Researcher: How does a binder cover exposed hydrophobic side chains when they lie among arginines and lysines? That is the problem posed by the strands and loops of this site on eL33y, a large ribosomal subunit protein from Arabidopsis thaliana.

The target sequence is: MVKGRQGERVRLYVRGTILGYKRSKSNQYPNTSLVQIEGVNTQEEVNWYKGKRMAYIYKAKTKKNGSHYRCIWGKVTRPHGNSGVVRAKFTSNLPPKSMGSRVRVFMYPSNI

The starting design, a helical minibinder of 70 residues, is: SDEKVIRLGIAMADYVLDNNASKEEIEAGLSFLQSLKEEYERKGNQELVRFIEDVMEFYQEILQEIEEDQ

Computed backbone of the complex, before any changes:
């Protein structure tokens, strides 16, 4: 049985916001992004999301299958600090315009 | 069962993103989801109805992106 976080109903996804790269130039982590997931405020809550996929959906300049929409997939890897920020690894570098933008954090695979 | 419907909804979302589903495919998916929603409304399963609505909302968001490309 698939369950939502903390007894909440099962959702297809929750929203998150891209905060930026993990650290300054002296400790750069390419392809690692910091994400704030809606309603996630503690390291324990972040642990529930480990392994979940997330999608950054954007418009590209060229068409594919009749539209400009595109997706960059990412995955929650681990907590960043104790405030509920997650570290995520994306399959390719997020564009600079993605900063402050929404991602969709999908509620699978289940951690039953 | 609830698990089968949830897996189906997830697979439908994956399909859209992995394959850049066309307007026609998304509209067909929305029609299917509407019928599925009505089925589970008749069964009284409000948790699944809300999940199906989540999938429909996702499909509608992508459809809006496609239409704005027009």
């Amino acid at each position: 049985m698939v369950k939502g976080r903390q007894g909440e109903r099962v959702r297809l996804y929750v929203r998150g916001t891209i905060l930026g790269y993990k650290r300054s130039k002296s400790n750069q982590y390419p392809n690692t992004s910091l994400v704030q997931i809606e309603g996630v405020n503690t390291q324990e809550e972040v642990n529930w999301y480990k392994g979940k996929r997330m999608a950054y959906i954007y418009k590209a300049k060229t068409k594919k299958n009749g539209s400009h929409y595109r997706c960059i997939w990412g995955k929650v890897t681990r907590p960043h600090g104790n405030s509920g920020v997650v570290r995520a690894k994306f399959t390719s570098n997020l564009p600079p315009k993605s900063m402050g933008s929404r991602v969709r954090v999908f509620m699978y695979p289940s951690n039953i | 069962s609830d698990e089968k419907v949830i897996r189906l909804g997830i697979a439908m979302a994956d399909y859209v993103l992995d394959n850049n589903a066309s307007k026609e495919e998304i509209e067909a998916g929305l029609s299917f989801l509407q019928s599925l929603k009505e089925e589970y409304e008749r069964k009284g399963n409000q948790e699944l109805v809300r999940f199906i609505e989540d999938v429909m909302e996702f499909y509608q968001e992508i459809l809006q992106e496609i239409e704005e490309d027009q």

Modeller: It has to fit the nonpolar patches while leaving the charged groups either paired or wet. All structures and outcomes here come from computation, not from experiment. Each mutant is compared with the parent sequence, meaning the best binder design up to that point.

Researcher: What happens with methionine in place of Val55, in the binder's third helix?

Modeller: Predicted affinity falls sharply. Valine rests against the target's Leu12, whereas the mutant has no reliably predicted bound structure. The longer side chain may not fit, though there are no new contacts to confirm that.

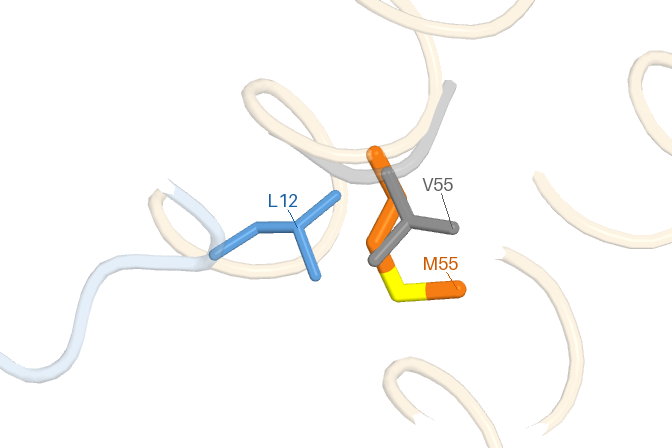
Methionine in place of Val55 near target Leu12, with the old side chain gray, the new one orange and target residues blue. The close-ups each come from a single predicted structure, whose polar contacts are dashed; the text goes by what most predictions agree on, which may be fewer bonds.

Researcher: And tyrosine in place of Glu61, on the same helix?

Modeller: It ranks far worse. Glutamate forms a hydrogen bond with target Tyr13 and a salt bridge with Arg104. The model cannot place this mutant with confidence, but losing the negative charge is a plausible cause.

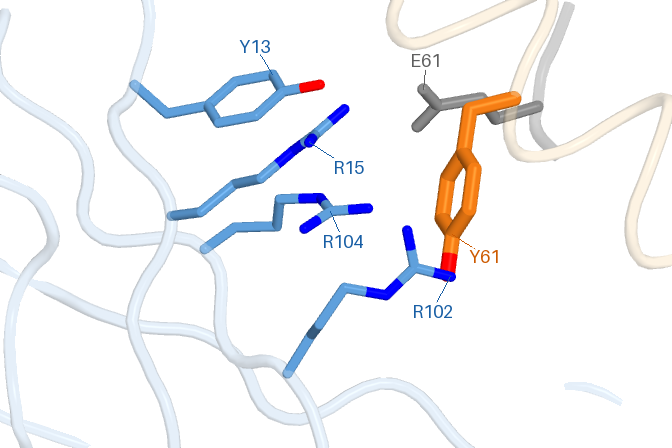
Tyrosine in place of Glu61, with target Tyr13 and Arg104.

Researcher: What about histidine in place of Asn20, in the loop after the first helix?

Modeller: This mutant is predicted to bind worse. Histidine keeps asparagine's contacts with target Lys64, Asn65 and Tyr69, except for a hydrogen bond to the Tyr69 backbone, and also reaches Arg70. Farther away, binder Glu61 loses its bond to target Tyr13, so the bulkier ring may shift the binder.

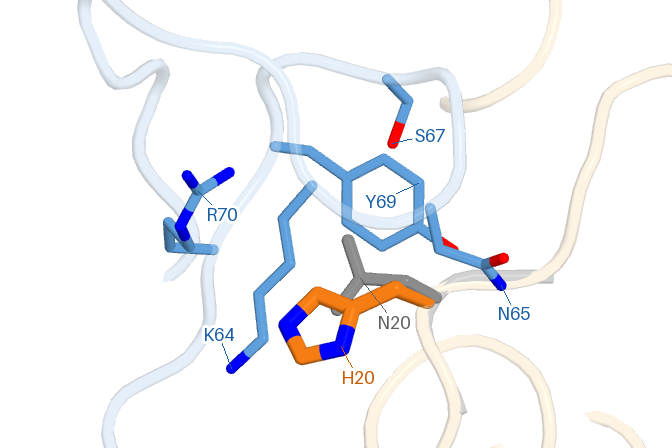
Histidine in place of Asn20, with target Lys64, Asn65, Tyr69 and Arg70.

Researcher: How does histidine in place of Ile10 fare, in the first helix?

Modeller: Predicted affinity rises greatly, and this becomes the parent sequence. Isoleucine touches only the target's Tyr108, while histidine lies against Leu12, Phe106, Met107 and Tyr108. Its flat ring probably fits this aromatic and aliphatic patch better than a branched chain does.

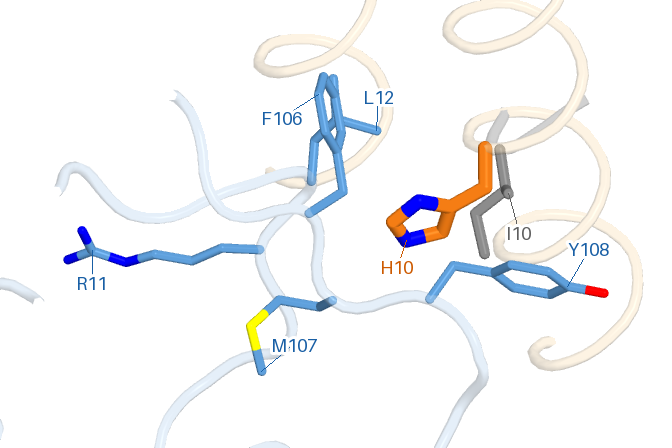
Histidine in place of Ile10, with target Leu12, Phe106, Met107 and Tyr108.

Researcher: And phenylalanine in place of Ile62, in the third helix?

Modeller: It scores below the parent sequence. The ring retains isoleucine's contact with target Tyr69 and adds Ile57, but binder Asp69 loses its salt bridge to target Lys59 and its hydrogen bond to the His68 backbone. The bulk may displace the end of the helix.

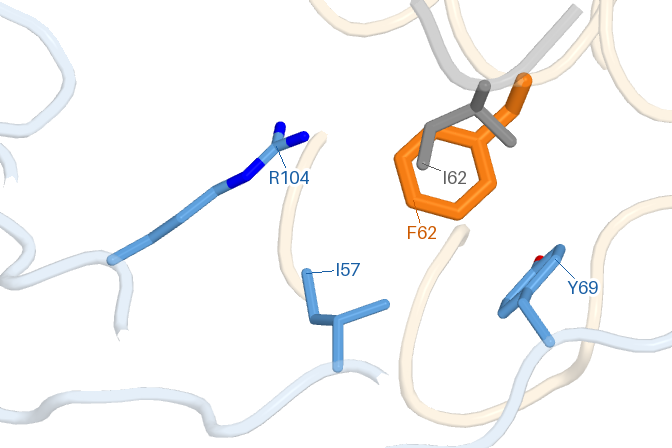
Phenylalanine in place of Ile62, with target Ile57 and Tyr69.

Researcher: What does tryptophan in place of Ile62 do?

Modeller: It is far less likely to bind, by the model. Despite its size, tryptophan touches only target Tyr69, as isoleucine does, and binder Asp54 loses its hydrogen bond to the target's Leu12 backbone. Both aromatic swaps suggest that room is limited here.

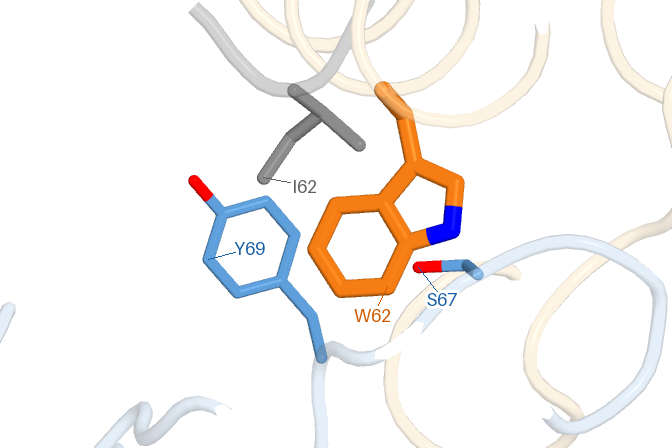
Tryptophan in place of Ile62, with target Ser67 and Tyr69.

Researcher: Back in the loop, what about serine in place of Asn20?

Modeller: It ranks slightly worse. Serine preserves the hydrogen bonds to target Asn65 and Tyr69 and the contact with Lys64, so the local contacts offer no clear explanation.

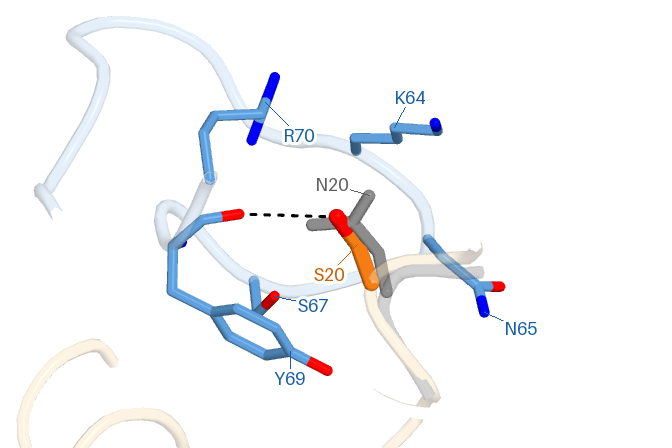
Serine in place of Asn20, with target Lys64, Asn65 and Tyr69.

Researcher: And methionine in place of Ile6, early in the first helix?

Modeller: Predicted affinity falls. Isoleucine touches target Val2 and Val10, while methionine keeps only Val10. A branched, less flexible side chain may hold this nonpolar edge better.

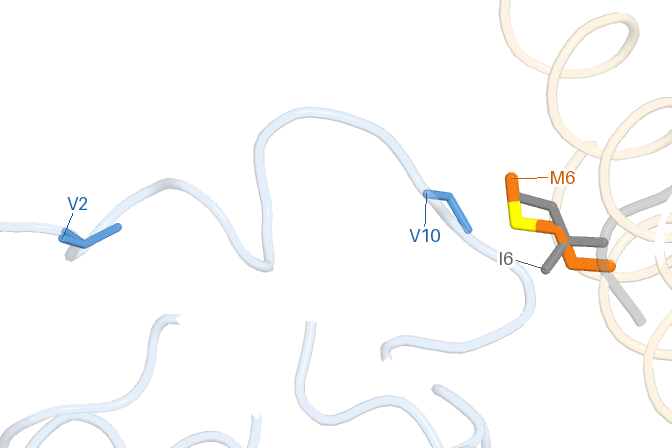
Methionine in place of Ile6, with target Val2 and Val10.

Researcher: What comes of serine in place of Asn19, at that helix's end?

Modeller: The ranking is about the same. Either residue only grazes target Asn65, so this side chain probably contributes little.

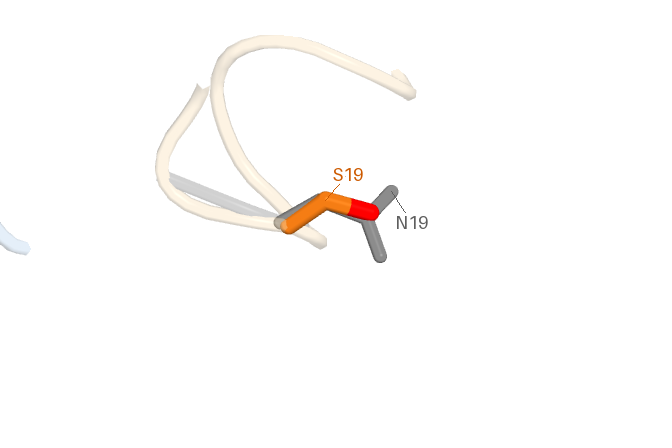
Serine in place of Asn19, with no target residue near enough to draw.

Researcher: How about aspartate in place of Arg50, in the third helix?

Modeller: Predicted affinity is essentially unchanged. The binder's arginine lies against target Arg9, bringing like charges together. Aspartate removes that repulsion and still touches Arg9, but forms no salt bridge with it, which may be why reversing the charge brings no gain.

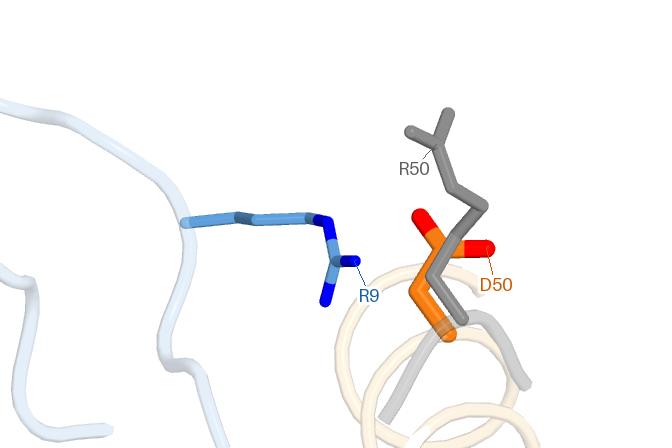
Aspartate in place of Arg50, with target Arg9.

Researcher: And methionine in place of Glu65, farther along that helix?

Modeller: It scores slightly above the parent sequence and replaces it. A salt bridge to target Lys59 gives way to packing against Ile57 and Tyr69, and binder Phe58 also reaches target Ile57. The nonpolar contact seems to be worth a little more than the ion pair.

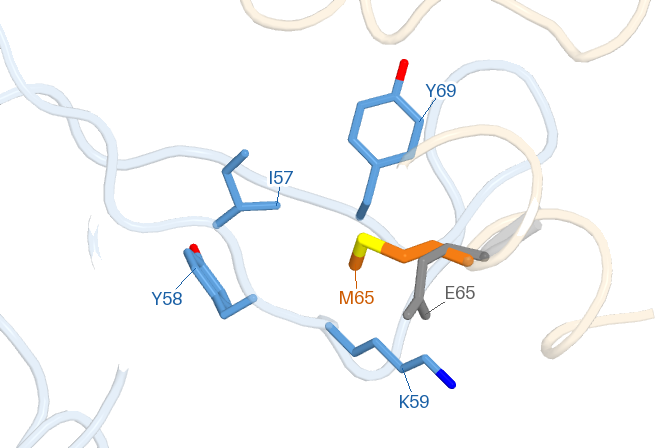
Methionine in place of Glu65, with target Ile57, Lys59 and Tyr69.

Researcher: What about lysine in place of Glu47, early in the third helix?

Modeller: It ranks about level. Glutamate has no persistent target partner. Lysine reaches target Val10, but binder Arg50 loses its packing against target Arg9, possibly offsetting the gain.

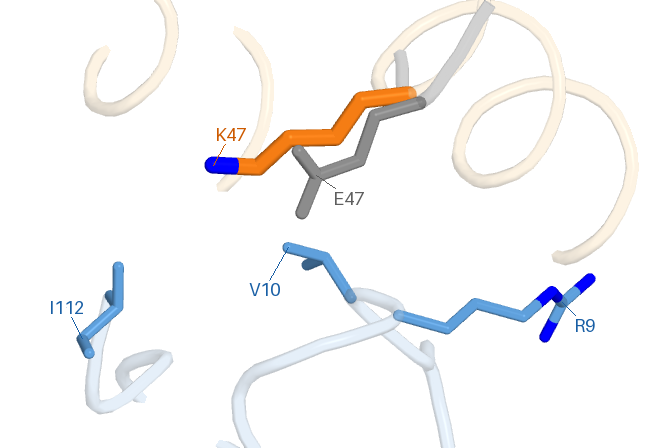
Lysine in place of Glu47, with target Arg9 and Val10.

Researcher: In the second helix, what does histidine in place of Glu25 do?

Modeller: The mutant is predicted to bind worse. Glutamate only brushes target Asn65, and histidine makes no lasting contact. Binder Phe58 loses touch with target Tyr13 and Ile57, so the effect may be indirect.

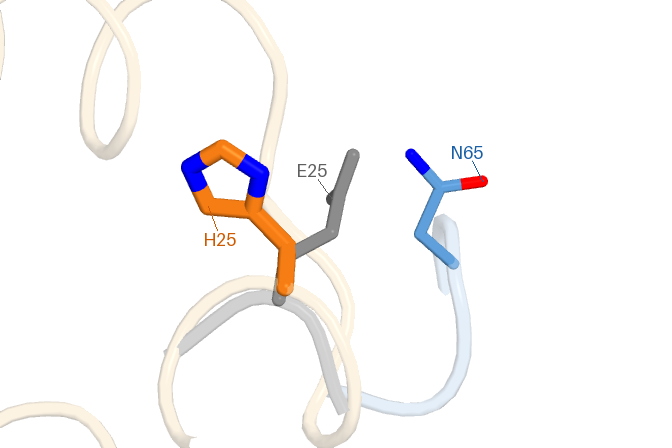
Histidine in place of Glu25, with target Asn65.

Researcher: And proline in place of Asn20?

Modeller: Predicted affinity holds about steady. Proline keeps the packing against target Lys64 and Tyr69 and the main-chain bond to Asn65. Like histidine, it gives up the hydrogen bond to the Tyr69 backbone, which suggests that this bond is dispensable.

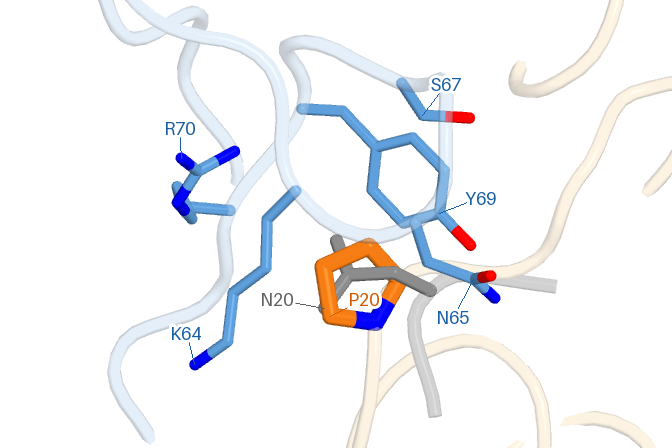
Proline in place of Asn20, with target Lys64, Asn65 and Tyr69.

Researcher: How does leucine in place of Arg50 fare?

Modeller: It is predicted to bind slightly better, and the swap joins the parent sequence. Leucine still rests on target Arg9, without the like charge. Since aspartate also removes that charge to no benefit, leucine's nonpolar surface may be what suits the arginine's hydrocarbon stem.

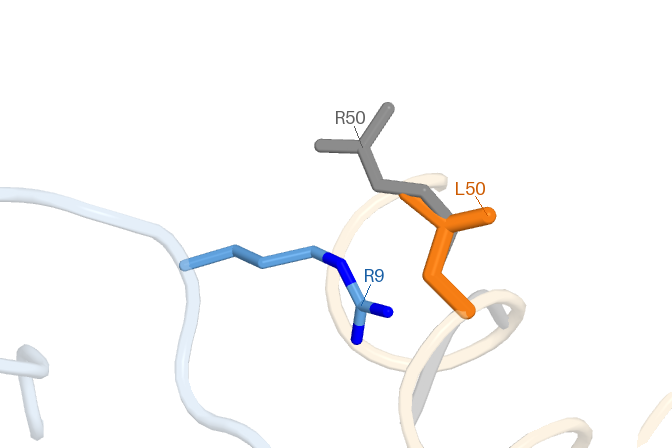
Leucine in place of Arg50, with target Arg9.

Researcher: What about tryptophan in place of Ala21, in the binder's loop?

Modeller: It ranks worse. Tryptophan leans on target Tyr69, but the main-chain hydrogen bonds from binder positions 21 and 16 to that tyrosine disappear. The large ring probably disrupts the close approach that alanine allows.

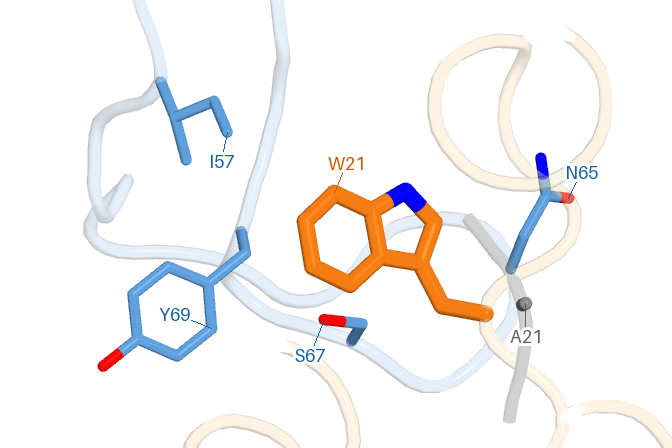
Tryptophan in place of Ala21, with target Ile57, Asn65, Ser67 and Tyr69.

Researcher: And tyrosine in place of Asp54, in the third helix?

Modeller: By the model, it is less likely to bind. Aspartate pairs with target Arg9 and hydrogen bonds to the Leu12 backbone. Tyrosine instead lies against target Val10 and Arg11 and hydrogen bonds to the latter, apparently a poor exchange for the short carboxylate's interactions.

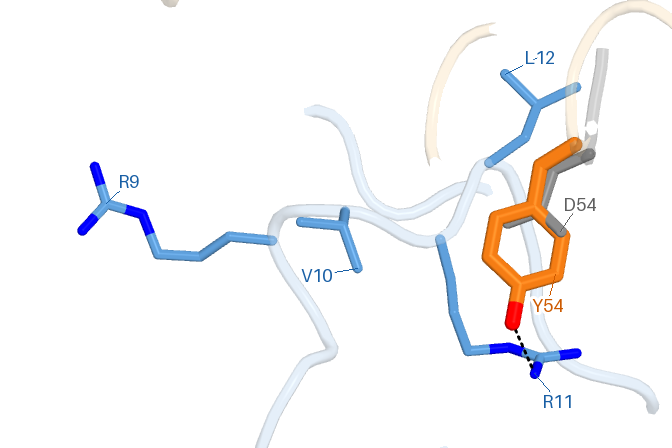
Tyrosine in place of Asp54, with target Arg9, Val10, Arg11 and Leu12.

Researcher: What happens with arginine in place of Glu47?

Modeller: It scores about even with the parent sequence. Arginine hydrogen bonds to the backbone of target Glu8, where glutamate has no stable partner. As with lysine, a new contact from this position seems to count for little.

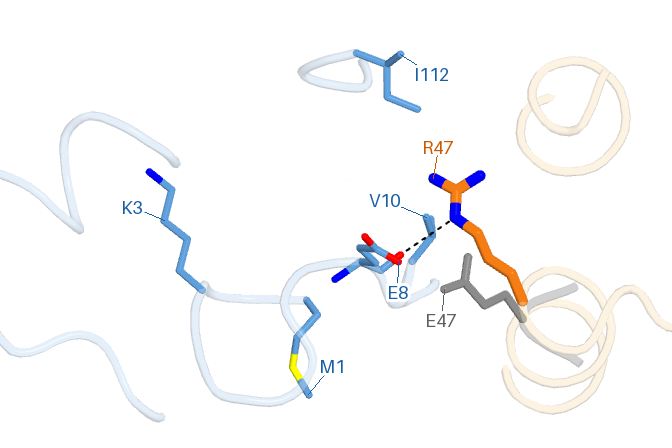
Arginine in place of Glu47, with target Lys3, Glu8 and Val10.

Researcher: And threonine in place of Asn20?

Modeller: There is no appreciable change in predicted affinity. Threonine reproduces asparagine's packing against target Lys64 and Tyr69 and its hydrogen bonds to Asn65 and Tyr69, consistent with their similar size and polarity.

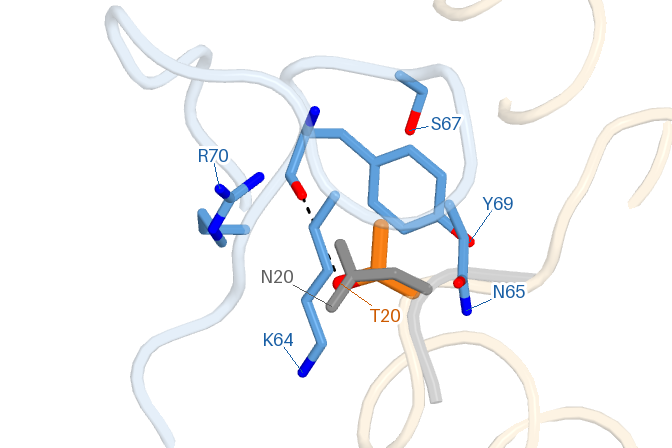
Threonine in place of Asn20, with target Lys64, Asn65 and Tyr69.

Researcher: Which design ranks best overall?

Modeller: The one with histidine in place of Ile10, methionine in place of Glu65 and leucine in place of Arg50. It ranks far better than the start, with histidine giving the largest step, and its interface is confidently predicted.

Its sequence is: SDEKVIRLGHAMADYVLDNNASKEEIEAGLSFLQSLKEEYERKGNQELVLFIEDVMEFYQEILQMIEEDQ

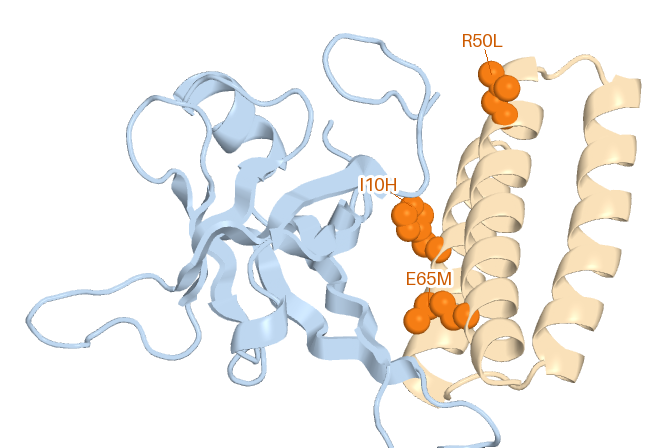
The final complex, with the target pale blue, the binder pale orange and the swapped side chains His10, Leu50 and Met65 as orange spheres.

Researcher: So what does this target want from a binder?

Modeller: The predictions favor a closely fitted, largely nonpolar center built from the first and third helices. Binder His10 covers the target patch of Leu12, Phe106, Met107 and Tyr108. Binder Leu17 meets target Ile57, Cys71, Trp73 and Phe106, while binder Phe51 and Phe58 flank target Leu12, although no mutant tests those positions. Branched aliphatic side chains are favored at binder positions 6, 55 and 62, with small gains from leucine at 50 and methionine at 65.

Around that center, the predictions favor keeping binder Asp54 and Glu61, each combining a salt bridge to a target arginine with a hydrogen bond. The binder's loop does best with alanine at 21 and a compact residue at 20, such as asparagine, threonine or proline. Positions 19 and 47 tolerate the swaps tried.

The changes to avoid, by the model, are aromatic rings at binder positions 20, 21 and 62, methionine at 6 or 55, tyrosine at 54 or 61, and histidine at 25. A larger side chain may reach more of the target and still rank worse when existing polar contacts are lost.